The binder covered a largely helical surface on a YlbF family regulator from Acidaminococcaceae, where aromatic and aliphatic side chains lay among polar and charged ones. It was a 65-residue minibinder that met this surface with its first and third helices.

Target sequence: MNVYDEMNNLCKAIKESHEYKVLVEAKGKLATDSSAESMVKDFLKQKQELEIAQYQGQKPDDAKVKKMQDLYNVLQLNPVAGEYIQAYIRFQMMFGDLSKTLSDTLKEVMD

Starting binder: SAEARVDFYISRAASAFIQGEPDETIERILRSMEEVAEESGSRALQLYAEIIRPLFRILMELANQ

The two are predicted to dock like this:
Amino acid sequence: MNVYDEMNNLCKAIKESHEYKVLVEAKGKLATDSSAESMVKDFLKQKQELEIAQYQGQKPDDAKVKKMQDLYNVLQLNPVAGEYIQAYIRFQMMFGDLSKTLSDTLKEVMD
Amino acid sequence: SAEARVDFYISRAASAFIQGEPDETIERILRSMEEVAEESGSRALQLYAEIIRPLFRILMELANQ
């Protein structure tokens, strides 16, 4: 059994997954709704900035956290944006589970 | 920890892939991941990074079809 063949099969399975298909469909709808797309991009940008700051050891900026939470709540009221963000979260959870499985498999050689 | 830092970059790469960001952006994130693994001196983290990079390469190739 070739590890590279199995990795390719995994990537194909990811593309065939329910989580990926729902995400692709929701992304398609988002691309035709500029207001929803703008809200999603703003939210994901704010989320990324907070994650980068946390990685760099900076304390969470309470105002920025509140802004991100408010954007999330407003975003959920838009059916197109809300559907995309829910699909995005579910895909990220699936990918995180796959990454954890890989990390656990390699744990015996990790310090 | 170095393990948490590697996981952070993997999460960022997955997010960039989902959002349809340019391949160059994803490649840059993966290089940062590899730098953390190399600087850690941990062979386990280096092996982990060596598996993650081709995973994303295949994902990006399939997305371009």

However plausible they look, all the structures and binding effects here were computed, not measured. Each variant was built on, and compared with, the best design so far, called the template.

## Variant 1: A14N+Y48L

Introducing A14N+Y48L gave an improvement in predicted binding. On helix 1, Asn14 lay against the target's Phe95, as alanine had. On helix 3, Leu48 kept the target's Leu102 and Leu106 but gave up tyrosine's hydrogen bond to the Ser99 backbone. Elsewhere, binder Glu3 gained a salt bridge to target Lys107, and binder Ser15 a hydrogen bond to target Gln92, so the benefit may have been indirect. Both replacements were carried forward.

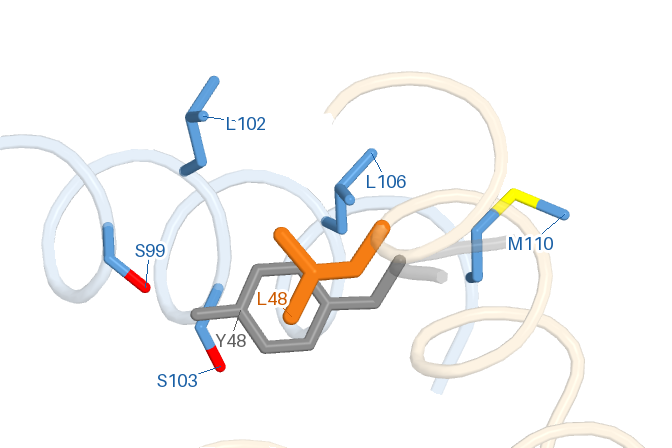
Y48L beside target Ser99, Leu102, Ser103 and Leu106, with the old side chain gray, the new one orange and target residues blue. In every panel, a dashed line is a polar contact in that particular model; the text goes by what most predictions agree on, which may be fewer bonds.

## Variant 2: I52M+L59F

I52M+L59F drew a flag for a possible loss of predicted affinity. Met52 reached the target's Phe95, whereas isoleucine had only grazed its Leu102. Phe59 met the same target residues as leucine had: Cys11, Ile14 and Phe95. Two enlarged or lengthened helix 3 side chains may have crowded that spot, and neither was kept.

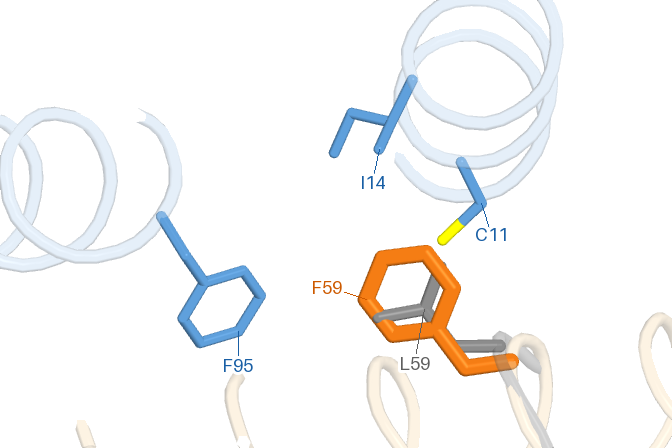
L59F with target Cys11, Ile14 and Phe95.

## Variant 3: I10L+S11V

With I10L+S11V swapped in, the binder was predicted to bind much like the template. Leu10 only brushed target Phe95, which isoleucine had rested against, while Val11 stayed as marginal to target Gln92 as serine had been. Neither built a substantial new contact, and the template stood.

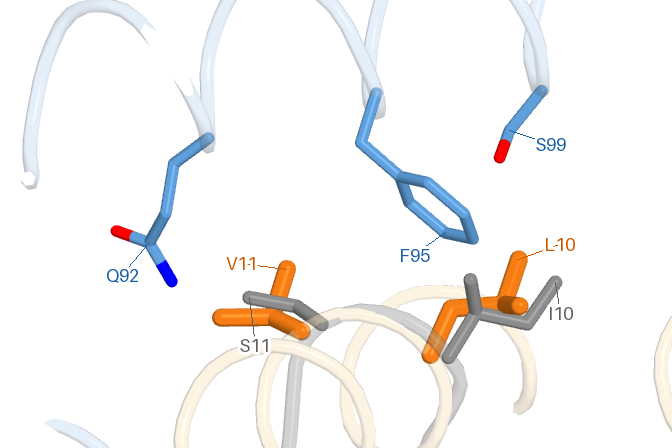
I10L+S11V near target Gln92, Phe95 and Ser99.

## Variant 4: I10H+R12H

Under I10H+R12H, the modelled interface became far weaker, and the binder could not be placed reliably. In the template, Ile10 had leaned on target Phe95 and Arg12 had just reached target Gln48. A polar ring may have been a poor substitute for the hydrophobic isoleucine, but there were no trustworthy new contacts to check. Both replacements were dropped.

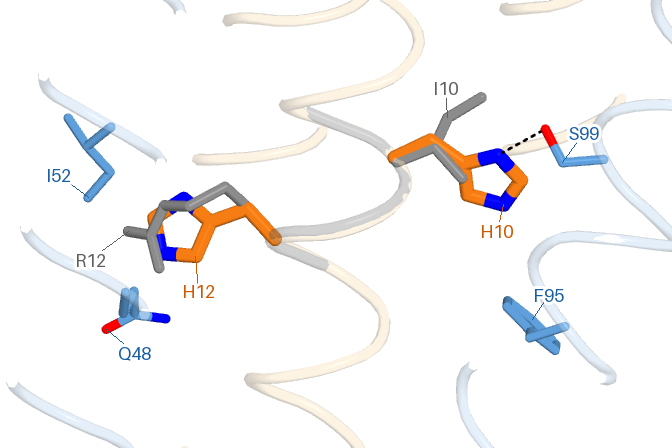
I10H+R12H with target Gln48, Ile52, Phe95 and Ser99.

## Variant 5: S15D

Here S15D was examined, and predicted binding was enhanced by it. Like serine, Asp15 on helix 1 hydrogen-bonded to the target's Tyr88 and Gln92. A carboxylate is a strong acceptor, which plausibly outweighed repulsion from the target's nearby Glu51. Binder Phe17 also picked up target Tyr20, while binder Leu59 lost target Phe95. Asp15 joined the template.

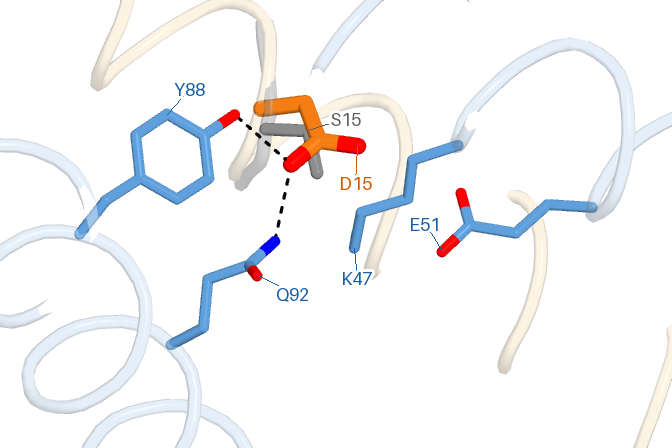
S15D among target Lys47, Glu51, Tyr88 and Gln92.

## Variant 6: G20R+L47G

Introducing G20R+L47G brought a steep decline in predicted binding. Arg20, in a loop, added a hydrogen bond to target Tyr20, but binder Ile18 lost its backbone bond to target Lys27. Gly47 surrendered most of leucine's packing against the target's Leu106 and Met110. Glycine also destabilizes helices, making it the likelier culprit, though it was not tested alone. Neither was kept.

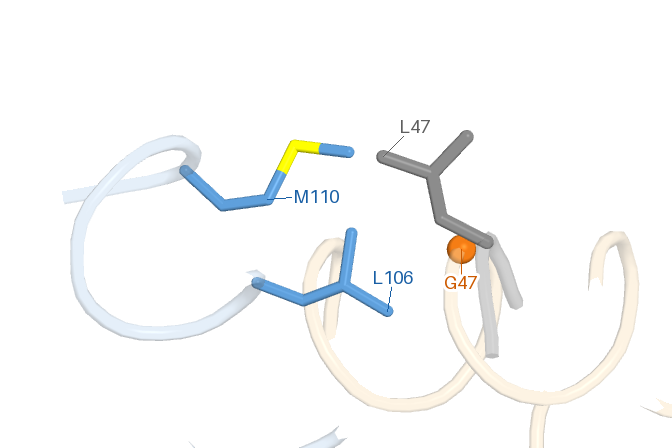
L47G opposite target Leu106 and Met110.

## Variant 7: E3N+L55D

The flag on E3N+L55D was for a large predicted affinity loss, with no dependable model of the complex. Asn3 removed the charge that had paired with target Lys107. Asp55 put a charge where leucine had nestled against the target's Cys11 and Phe95, and burying a carboxylate there would probably be costly. The template was unchanged.

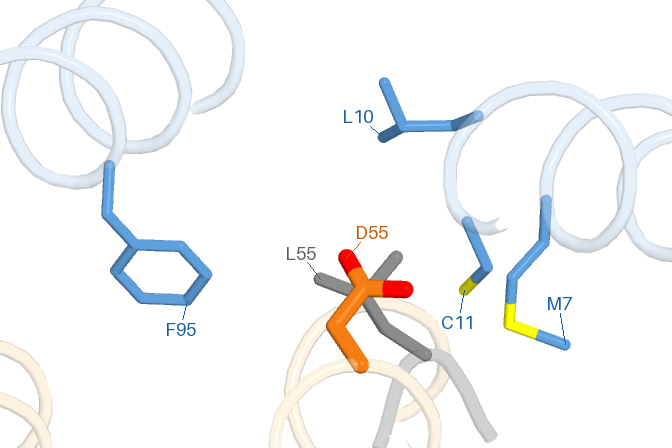
L55D with target Met7, Leu10, Cys11 and Phe95.

## Variant 8: R5M+Q19Y

Swapping in R5M+Q19Y left a much weaker binder by prediction, and its position on the target was uncertain. Binder Arg5 had packed against and hydrogen-bonded to target Tyr55, while binder Gln19 had touched target Leu44 and bonded to target Tyr88. Methionine lacks arginine's donors and tyrosine is bulkier than glutamine, so either end of helix 1 could have suffered. The pair was discarded.

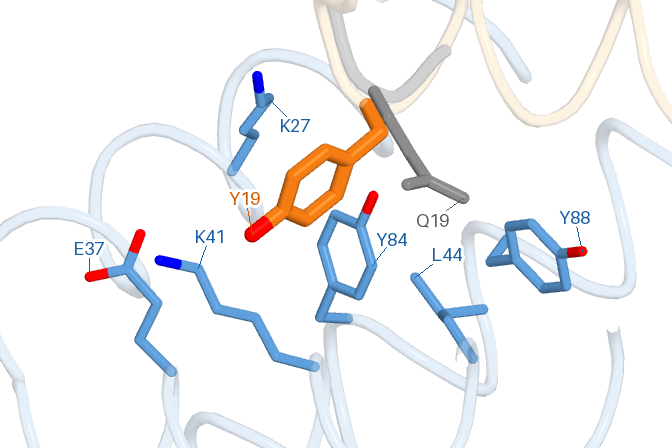
Q19Y with target Lys27, Leu44, Tyr84 and Tyr88.

## Variant 9: F17W+I18V

Under F17W+I18V, the interface was computed to become far weaker. Trp17 held target Tyr20 but lost Phe91, and the shorter Val18 held target Leu23 and Phe91 but lost Tyr88 and the backbone bond to Lys27. Binder Gln19 also lost its bond to target Tyr88. This aromatic patch seemed sensitive to shape, and the template kept Phe17 and Ile18.

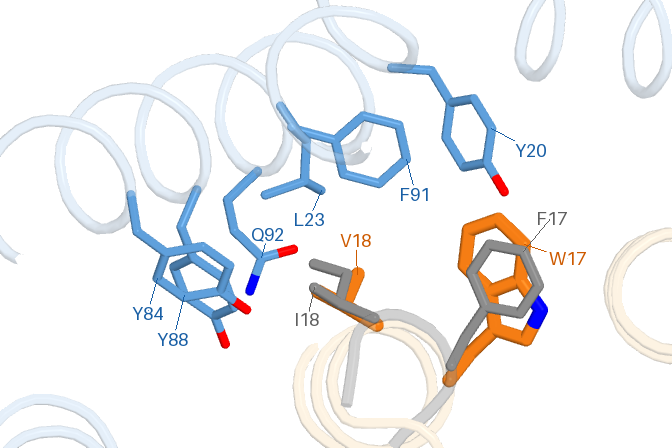
F17W+I18V against target Tyr20, Leu23, Tyr88 and Phe91.

## Variant 10: D15Y+Q19E

Next D15Y+Q19E was examined, and predicted binding was greatly diminished. Tyr15 traded aspartate's hydrogen bonds to target Tyr88 and Gln92 for packing against target Leu44 and Tyr88. Glu19 also let go of that tyrosine, forming a salt bridge with target Lys27 and a hydrogen bond with target Tyr84. The new contacts apparently could not replace the old polar network, and neither replacement survived.

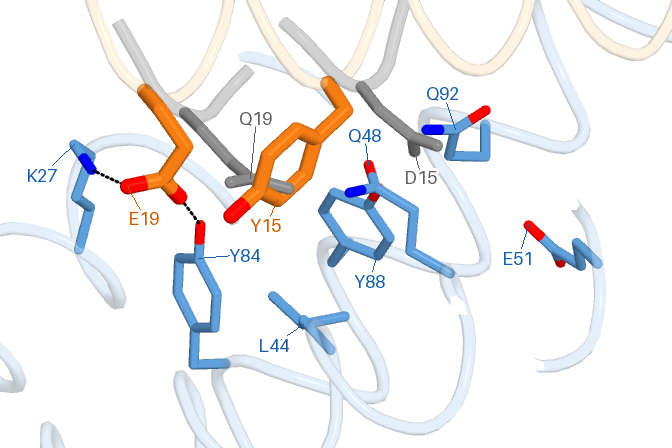
D15Y+Q19E with target Lys27, Leu44, Tyr84, Tyr88 and Gln92.

## Variant 11: I58R

Introducing I58R yielded better predicted binding. On helix 3, isoleucine had lain against the target's Met7 and Cys11. Arg58 gave up the first, kept the second and added a hydrogen bond to target Asn8. Its aliphatic stem and polar tip probably suited this mixed surface, and it entered the template.

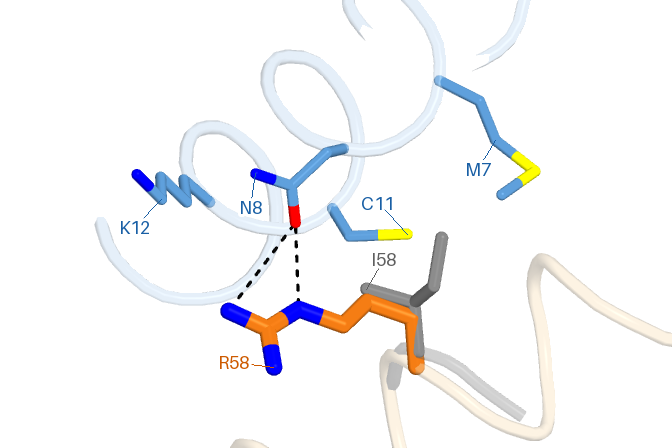
I58R beside target Met7, Asn8, Cys11 and Lys12.

## Variant 12: N14L+A44S

N14L+A44S was flagged for a possible gain in predicted affinity. Where Asn14 had touched only target Phe95, Leu14 also reached Phe91 and Gln92, a sensible fit for a nonpolar side chain beside two rings. Ser44 added a hydrogen bond to target Asp111 that alanine's side chain could not make. Either could have contributed, and both were carried forward.

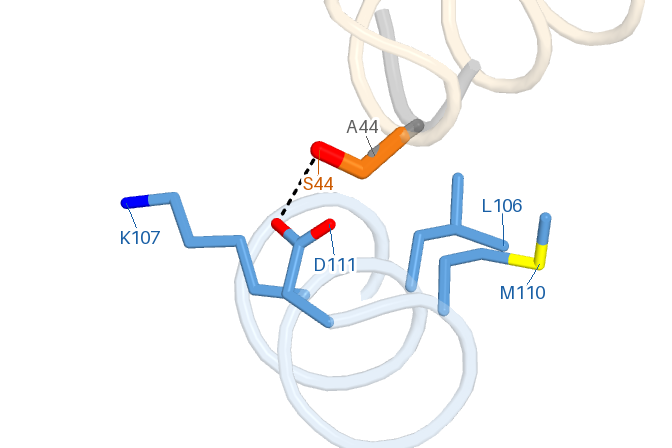
A44S near target Leu106, Lys107, Met110 and Asp111.

## Variant 13: I18V

With I18V swapped in alone, the design ended up a far weaker predicted binder. Val18 retained the target's Leu23, Tyr88 and Phe91 and the backbone bond to Lys27, and only binder Gln19's contact with target Leu44 vanished. The contacts did not explain so large a drop, but it suggested that valine could have accounted for much of the loss in variant 9. Ile18 stayed.

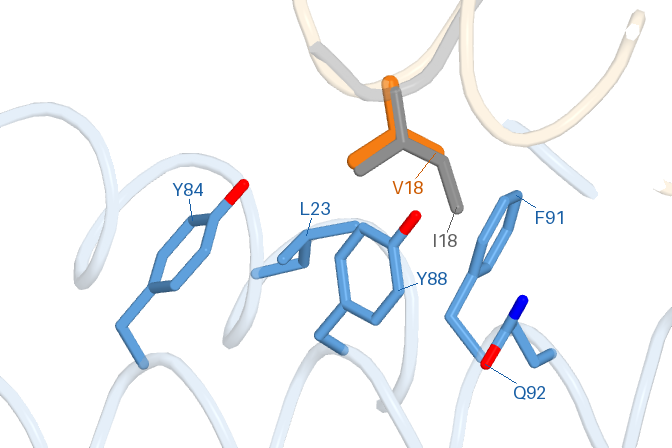
I18V among target Leu23, Tyr84, Tyr88 and Phe91.

## Variant 14: L48H+I52M

Under L48H+I52M, the modelled interface became stronger. His48 preserved leucine's contacts with target Leu102, Ser103 and Leu106 and added a hydrogen bond to Ser99. Met52 reached the target's Phe95 and Ser99, seemingly filling space that isoleucine had left. Both were adopted. Methionine's presence here pointed to Phe59, or the combination, as the trouble in variant 2.

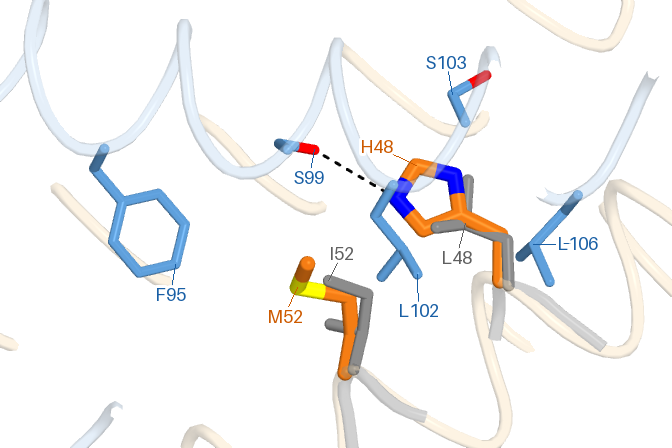
L48H+I52M along target Phe95, Ser99, Leu102, Ser103 and Leu106.

## Variant 15: L55P+F56Y

When L55P+F56Y was examined, computed binding was sharply diminished. Pro55 touched target Met7 in place of leucine's partners, Cys11 and Phe95, while Tyr56 stayed on target Phe95 as phenylalanine had. Proline removed that packing and may also have distorted helix 3, although a cost from the new hydroxyl could not be excluded. Both were rejected.

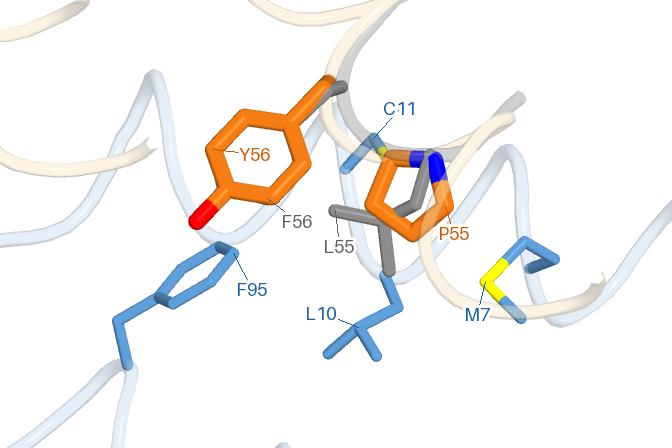
L55P+F56Y with target Met7, Leu10, Cys11 and Phe95.

## Variant 16: G20D

Introducing G20D produced no real shift in predicted binding. Asp20 formed a salt bridge with target Lys27, which the loop glycine had scarcely reached. Surface ion pairs compete with water, which may be why this one earned so little. The template kept glycine.

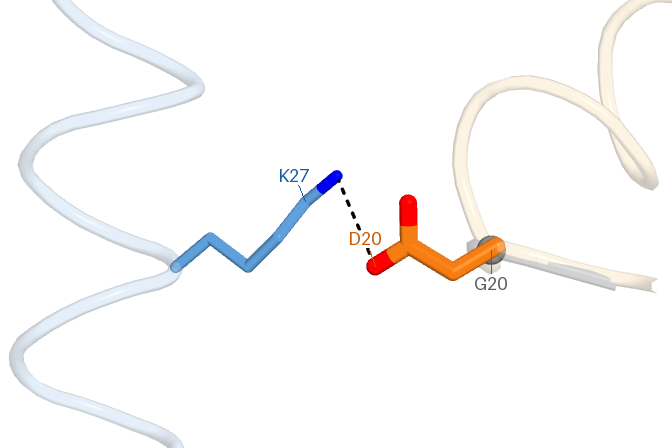
G20D next to target Lys27.

## Variant 17: S42H

The flag on S42H read as a possible no-op for predicted affinity. Neither serine nor histidine at this loop position made lasting contact with the target, consistent with the flat result. Ser42 remained.

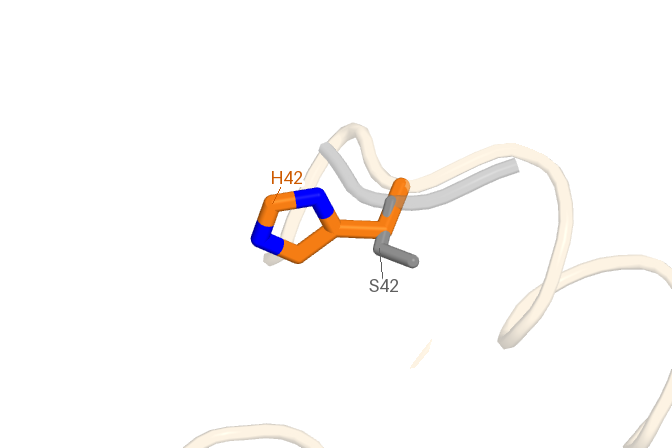
S42H, with no target residue close enough to be drawn.

## Variant 18: R5I+F8I

Swapping in R5I+F8I made for a much weaker binder in the model. Ile5 lost arginine's hydrogen bond and packing with target Tyr55. Ile8 touched target Gln54 instead of phenylalanine's partners, Ile52 and Tyr55, and binder Arg12 lost its salt bridge to target Glu51. The short, branched side chains probably lacked the reach to anchor this end of helix 1, and neither was kept.

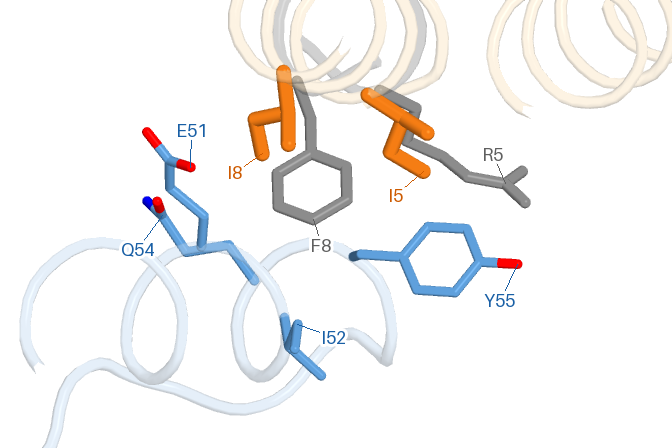
R5I+F8I with target Glu51, Ile52, Gln54 and Tyr55.

## Variant 19: S44A+H48F

Under S44A+H48F, the predicted interface became neither clearly stronger nor weaker. Ala44 lost the hydrogen bond to target Asp111, and Phe48 lost the one to target Ser99 while lying against that residue, Leu102, Ser103 and Leu106. Ring packing may have compensated, or the bonds may have been worth little. The template stood.

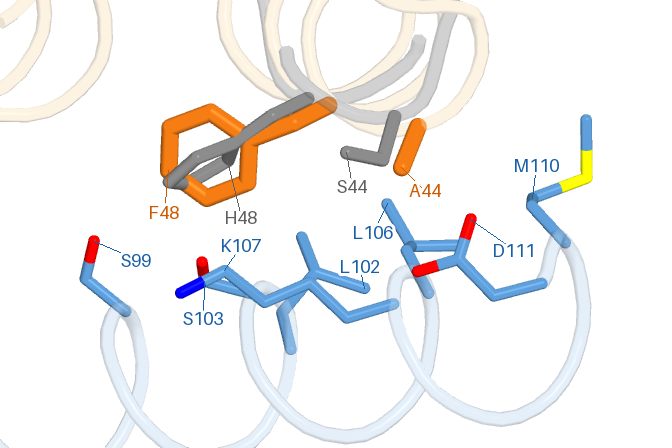
S44A+H48F along target Ser99, Leu102, Leu106, Met110 and Asp111.

## The resulting design and its interface

The best design was variant 14, which carried A14L+S15D+A44S+Y48H+I52M+I58R relative to the start and was predicted to bind far better than it.

Final binder: SAEARVDFYISRALDAFIQGEPDETIERILRSMEEVAEESGSRSLQLHAEIMRPLFRRLMELANQ

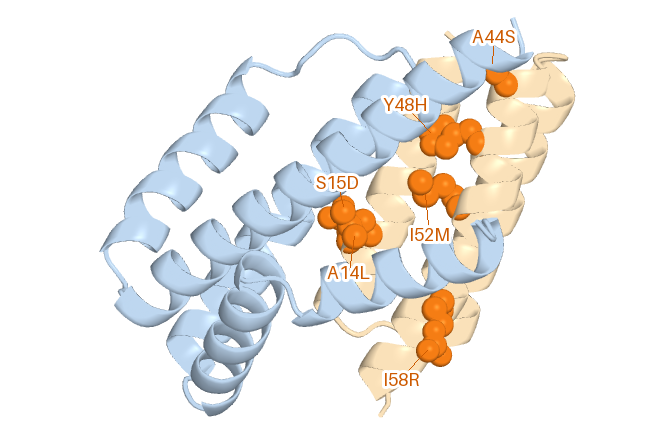
The whole final complex, with the target pale blue, the binder pale orange and side chains that differ from the start as orange spheres.

On binder helix 1, the predictions favored closely fitted hydrophobic residues, Leu14, Phe17 and especially Ile18, over the patch around target Phe91. Beside them, they favored hydrogen bonding from binder Asp15 and Gln19 to target Tyr88, with Asp15 also reaching target Gln92. Target Tyr55 was best served by a long donor and a ring, the binder's Arg5 and Phe8.

On helix 3, they favored Leu47 against target Leu106 and Met110, and nonpolar Met52, Leu55 and Leu59 across the stretch from target Phe95 to Cys11, with Arg58 reaching target Asn8. Binder positions 44 and 48 took a small residue and a ring, with or without hydrogen bonds, while the single loop replacements at 20 and 42 made little difference.

The clearest thing to avoid was shortening binder Ile18 to valine. On the less direct evidence of paired replacements, the predictions also disfavored glycine, proline or a buried charge on the hydrophobic face of helix 3, histidines at 10 and 12, and giving up the contacts with the target's Tyr55 and Tyr88.